Designing a nanobody against a HicB antitoxin

How can a protein grip a surface that mixes negative charge with oily patches? This site on a bacterial type II toxin-antitoxin system HicB family antitoxin sets glutamates among hydrophobic side chains, across both helices and strands. Covering nonpolar groups is generally favorable, but taking water away from charged ones carries a cost.

Target sequence: MNKVPQLTAVIEREGDSYVSTCQELDIVSQGDTVEGARENLVEAVEGFLEVASQSEIRRRLKKET

Starting binder, a 125-residue nanobody: EVQLVESGGGLVQPGGSLTLSCAASGFSVKNLISAWYRQAPGKKRELVAGIDSAGITNYMDSVKGRFTISRDNAKNSVYLQMNSLRAEDTAVYYCATLYRGSSPGSRRLIIYRLWGQGTLVTVSS

The two are predicted to dock like this:
Amino acid sequence: MNKVPQLTAVIEREGDSYVSTCQELDIVSQGDTVEGARENLVEAVEGFLEVASQSEIRRRLKKET
Amino acid sequence: EVQLVESGGGLVQPGGSLTLSCAASGFSVKNLISAWYRQAPGKKRELVAGIDSAGITNYMDSVKGRFTISRDNAKNSVYLQMNSLRAEDTAVYYCATLYRGSSPGSRRLIIYRLWGQGTLVTVSS
């Protein structure tokens, strides 16, 4: 059973910082630089995937149908 | 203030039991993904047990059947009951939650893994 599909990161500037979003998992992070925002998002996504049940992962992922 | 505080660690003989507690303050653990991790000297931190937002639990193979994670919403705490302890279980144990909240300068709710400071468990005869 595949627990980690291909995930995307969208990084946007907001004021003096950058917001990073994994829309598939509904996880949002932030950083002072583009690289920092990406790294913080990766850390949050990893923390989620390590612990979340398969049903919670499926619930967050966009509907397959 | 938002924090997690672990307690309950100590020295115990093989075969013994300990209950670790992780008290949250400044936020509610209700429906938050929470977990216990551990790190032995010279090793990477590893997931021991997790509990997701719906209360579904998971465990690393070596602790399954011996350890139990639980969340008590009334006490705003997460617990790890450790039974049949072995020398290999010696480590610093960390509580973590996947916290969702504002941060300074942010207009959005962000998600990050909030860690406690750890509690040492030593299993030795």

Every structure and effect on binding here is computed, a model's judgment of the interface rather than a measurement. Numbering runs sequentially along each chain and follows no antibody scheme. Each mutant is made from the template, the best design so far.

1. Is binding preserved, improved or reduced following I56N and R113D? Prediction: Reduced. In the template, Ile56 rests against the target's Ser53, while Arg113 in CDR3 forms salt bridges with the target's Glu43 and Glu50. The mutant cannot be placed reliably. An aspartate facing those glutamates plausibly repels them, though I56N may also contribute.

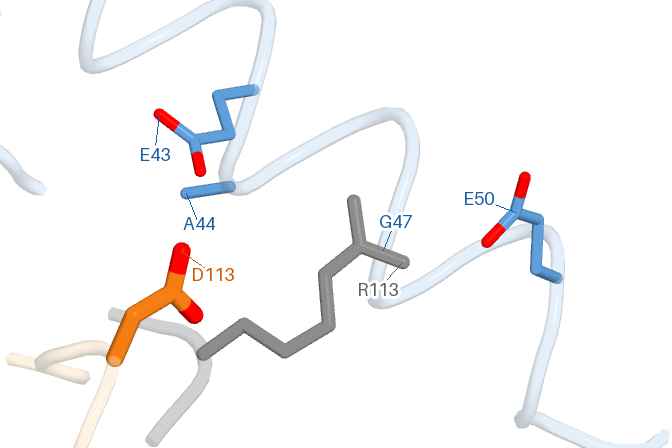
R113D is shown with target Glu43, Ala44, Gly47 and Glu50, the old side chain in gray, the new in orange and target residues in blue. Here and below, any dashes link polar atoms that lie close in one sampled model; a bond that most other predictions lack is treated as absent in the text.

2. True or false: compared with the template, G50R with I111F changes binding very little. Prediction: False; binding deteriorates. The binder's Gly50 grazes target Val51, and its Ile111 lies against target Ile27 while hydrogen bonding backbone to backbone with Val28. No dependable arrangement emerges for the mutant. Either larger side chain could crowd the interface.

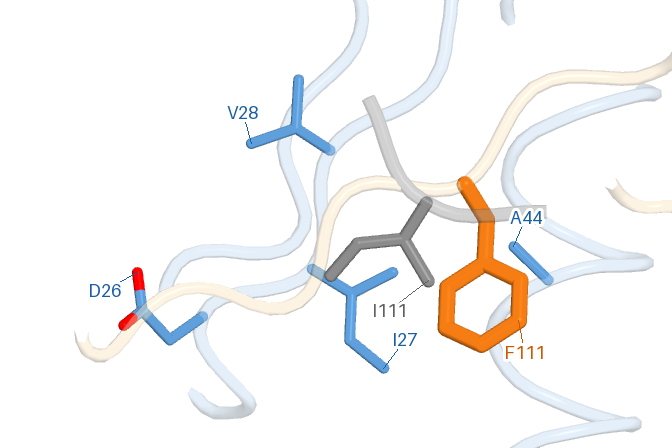
I111F is shown with target Asp26, Ile27, Val28 and Ala44.

3. How would I33P change the interaction with the target? Prediction: It likely wouldn't change it. Ile33 in CDR1 contacts the target's Phe48, Val51 and Glu56, whereas proline keeps only Val51. The binder's Ser53 loses a hydrogen bond to Glu56, but its Asp52 no longer sits near that like charge and its Tyr37 settles against target Glu50, which may compensate.

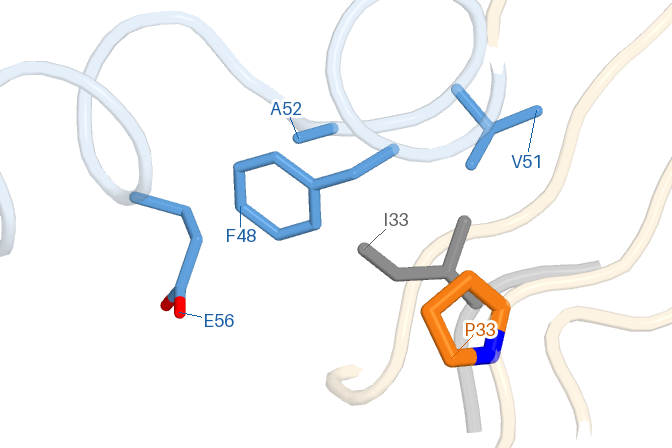
I33P is shown with target Phe48, Val51, Ala52 and Glu56.

4. Is binding gained or reduced with L98M? Prediction: Neither; it is about the same. Leu98 in CDR3 leans on the target's Phe48, while methionine meets Ala44 and Gly47 on the same helix. One nonpolar contact apparently substitutes for another, and the template keeps leucine.

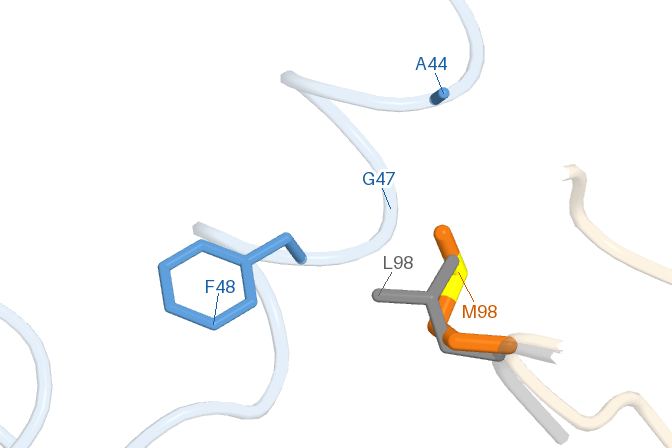
L98M is shown with target Ala44, Gly47 and Phe48.

5. Is binding preserved, improved or reduced following S106I and Y112K? Prediction: Improved. In CDR3, Ser106 hydrogen bonds to the target's Gln30, whereas isoleucine nestles against both Gln30 and Val19. Binder position 112 makes no lasting contact before or after, and Ile111 gains contact with target Ala44. Covering the hydrophobic valine may explain the gain, but neither mutation is tested alone. Both enter the template.

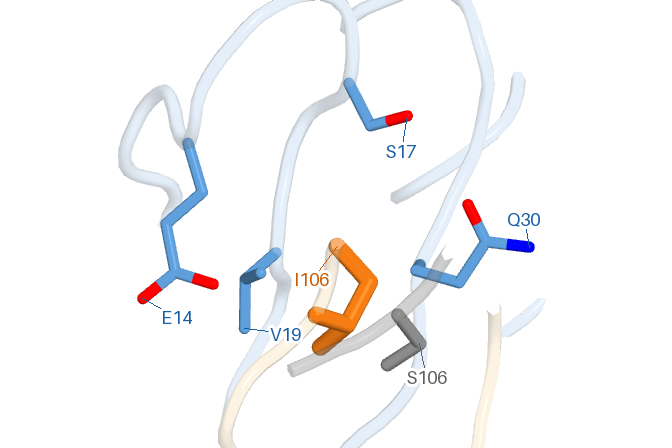
S106I is shown with target Glu14, Ser17, Val19 and Gln30.

6. True or false: L98G with G105K changes binding very little. Prediction: False; binding deteriorates sharply. The template's Leu98 covers target Gly47 and Phe48, while its Gly105 only brushes target Glu14. The mutant has no trustworthy placement. Removing leucine probably leaves a hole against the helix, although the lysine could share the blame.

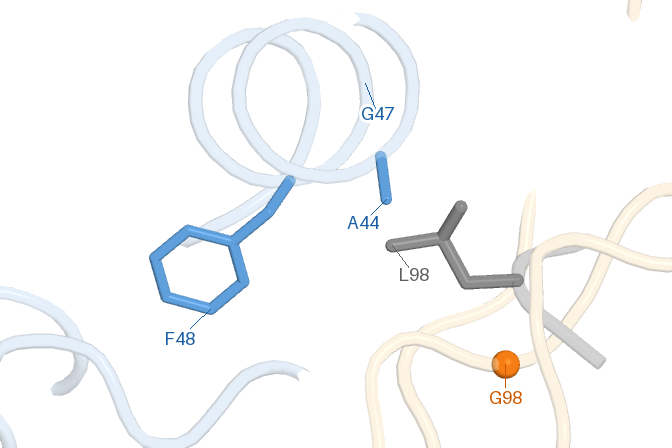
L98G is shown with target Ala44, Gly47 and Phe48.

7. How would L98E change the interaction? Prediction: It would weaken it. Glutamate replaces the leucine covering the target's Gly47 and Phe48, and the binder's position becomes uncertain. Since methionine is tolerated here, the likely problem is burying a charge against a nonpolar patch.

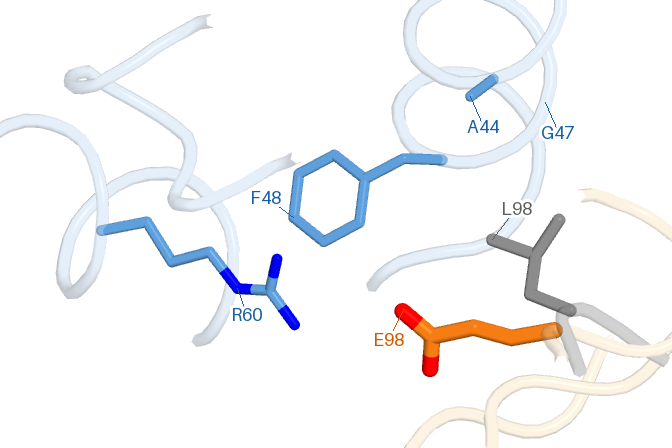
L98E is shown with target Ala44, Gly47, Phe48 and Arg60.

8. Is binding gained or reduced with R107H? Prediction: Neither; it is essentially unchanged. Arg107 in CDR3 forms a salt bridge with the target's Glu14, and histidine offers a hydrogen bond instead. A polar partner seems sufficient, and the template stays as it is.

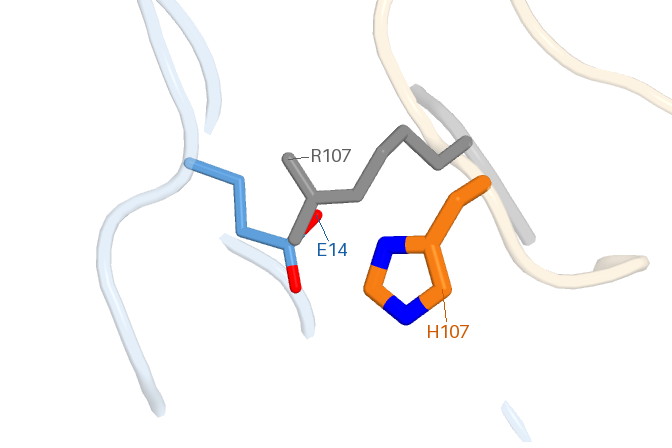
R107H is shown with target Glu14.

9. Is binding preserved, improved or reduced following A35F and R108H? Prediction: Greatly reduced. Ala35 in CDR1 lightly touches target Val51, and Arg108 in CDR3 pairs with the charge of target Glu12. The mutant's contacts cannot be assigned with confidence. Phenylalanine may not fit, histidine may forfeit the salt bridge, or both.

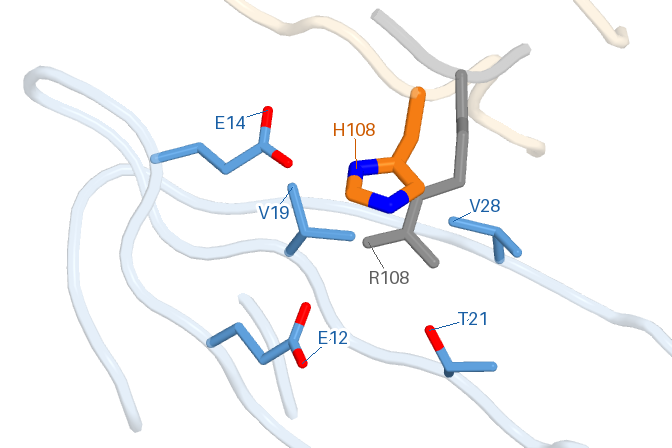
R108H is shown with target Glu12, Glu14, Val19, Thr21 and Val28.

10. True or false: G105D changes binding very little. Prediction: True. Gly105 in CDR3 skims the target's Glu14, and aspartate has only glancing contact with Glu14 and Ser17. The new charge probably stays in water, where it costs little. The template keeps glycine.

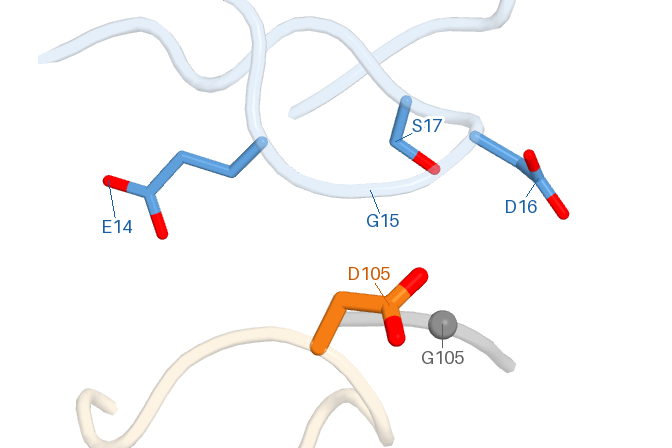
G105D is shown with target Glu14, Gly15, Asp16 and Ser17.

11. How would I111T change the interaction? Prediction: It would strengthen it. Like isoleucine, threonine contacts the target's Ile27 and Ala44 and pairs with the backbone of Val28, so local contacts do not explain the gain. Elsewhere, binder Ile33 reaches target Ala52 and binder Arg100 forms a salt bridge with target Asp26, suggesting a subtle repositioning. I111T joins the template.

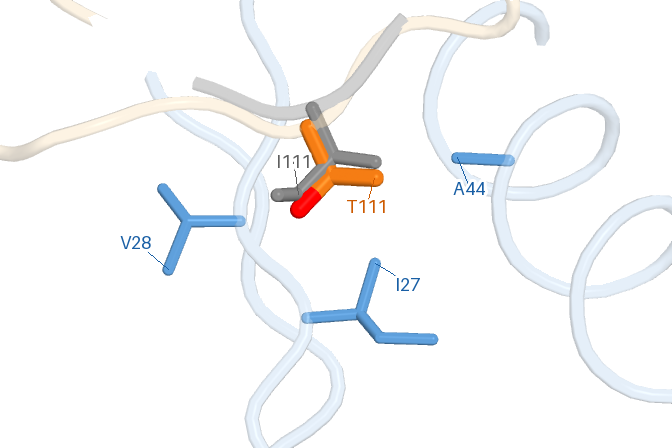
I111T is shown with target Ile27, Val28 and Ala44.

12. Is binding gained or reduced with S103T? Prediction: Neither; it stays much the same. Ser103 in CDR3 scarcely reaches the target's Gln30, and threonine makes no consistent contact. There appears to be little to lose here, and serine stays.

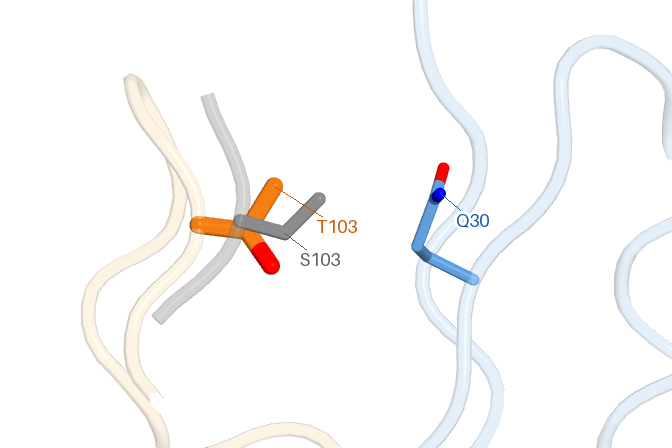
S103T is shown with target Gln30.

13. Is binding preserved, improved or reduced following A54R and I110T? Prediction: Preserved. Ala54 in CDR2 grazes the target's Glu56 and Arg59, and arginine brings a like charge near the latter. Binder Thr110 retains isoleucine's contacts with target Val28, Ser29 and Gln30. That may help the mutant tolerate losing salt bridges from its Arg100 and Arg108 to target Asp26 and Glu14, respectively. Neither mutation is kept.

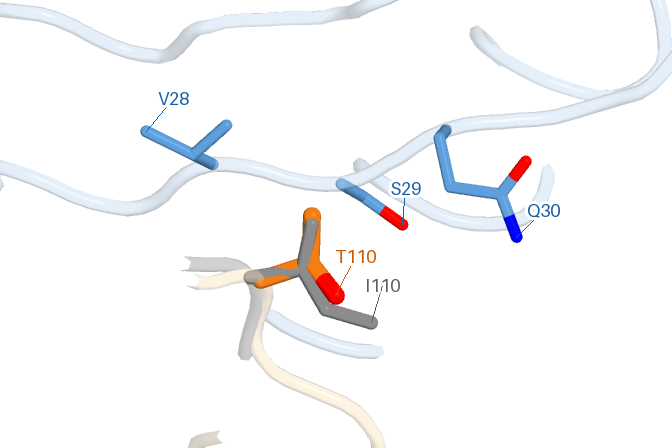
I110T is shown with target Val28, Ser29 and Gln30.

14. True or false: I33Y changes binding very little. Prediction: False; binding improves. Tyrosine keeps isoleucine's contacts with the target's Phe48, Val51 and Ala52 but leaves Glu56. Binder Asp52 loses its hydrogen bonds to target Ser53, along with its unfavorable closeness to Glu56. Meanwhile, binder Tyr37 settles against target Glu50, and the binder's Thr111 backbone and Lys112 gain hydrogen bonds to target Ser29 and Gln30, respectively. The aromatic ring may suit the hydrophobic patch and seat the whole binder better. I33Y joins the template.

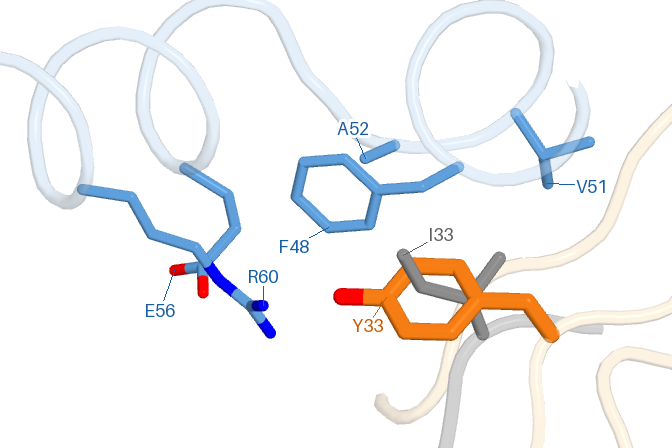
I33Y is shown with target Phe48, Val51, Ala52, Glu56 and Arg60.

15. How would R113L change the interaction? Prediction: It would weaken it severely. The binder's Arg113 lies across target Glu43 and Gly47 and forms salt bridges with Glu43, Glu46 and Glu50. Leucine merely touches Glu43, and binder Lys112 also lets go of target Gln30. This acidic cluster appears to need a positive partner, which also fits the earlier mutant containing R113D.

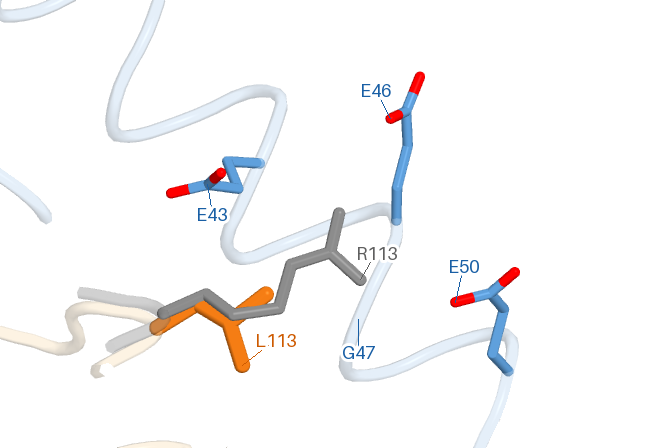
R113L is shown with target Glu43, Glu46, Gly47 and Glu50.

16. Is binding gained or reduced with I110A? Prediction: Reduced. Alanine keeps isoleucine's contacts with the target's Ser29 and Gln30 but loses Val28. Binder Lys112 parts from Gln30, although binder Ile106 picks up target Ser17. Since threonine reaches Val28 and is tolerated alongside A54R, size may matter more here than strict hydrophobicity.

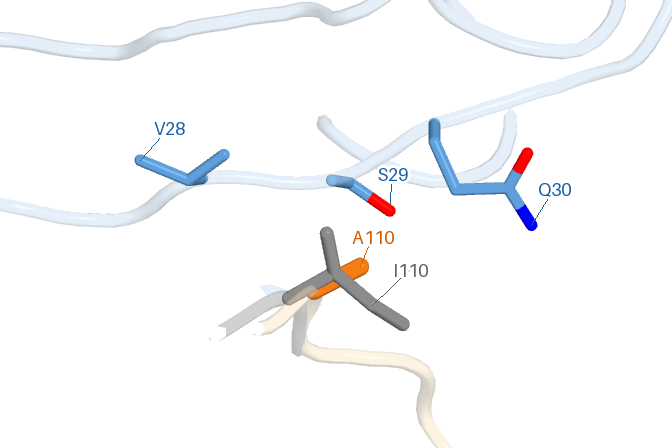
I110A is shown with target Val28, Ser29 and Gln30.

The best design is mutant 14, which carries I33Y, S106I, I111T and Y112K. It is predicted to bind far better than the starting nanobody, with a confidently modelled interface.

Final sequence: EVQLVESGGGLVQPGGSLTLSCAASGFSVKNLYSAWYRQAPGKKRELVAGIDSAGITNYMDSVKGRFTISRDNAKNSVYLQMNSLRAEDTAVYYCATLYRGSSPGIRRLITKRLWGQGTLVTVSS

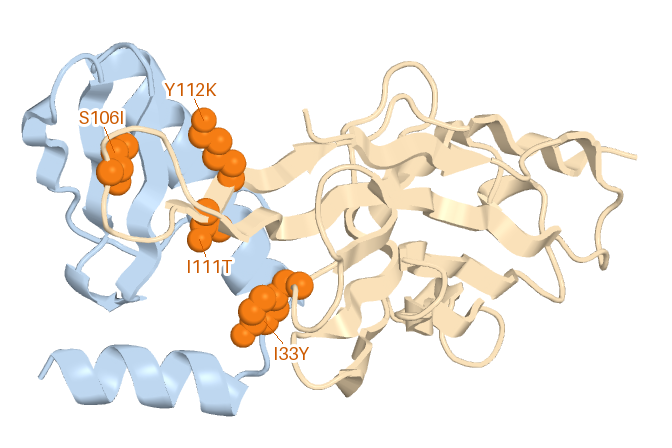
The final complex is shown with the target in pale blue, the binder in pale orange and the mutated side chains as orange spheres.

What does this target want from a binder? On its helical face, the predictions favor arginine at binder position 113, facing the target's Glu43, Glu46 and Glu50, with supporting hydrogen bonds from framework Tyr37 and Trp115. The neighboring nonpolar patch around target Phe48 suits tyrosine at binder position 33 and leucine or methionine at 98.

Along the target's strands, they favor a CDR3 with threonine at 111 pairing backbone to backbone, and a side chain at 110 large enough to reach target Val28. Binder Ile106 and Lys112 are favored as a pair, while positions 103, 105 and 107 accept the substitutions tried.

The predictions argue against removing the binder's positive charge at 113, placing an acid at 98 or shrinking 110 to alanine. Glycine at 98, histidine at 108 and bulky replacements at 35, 50 or 111 also deserve caution, though each appears only alongside a second mutation.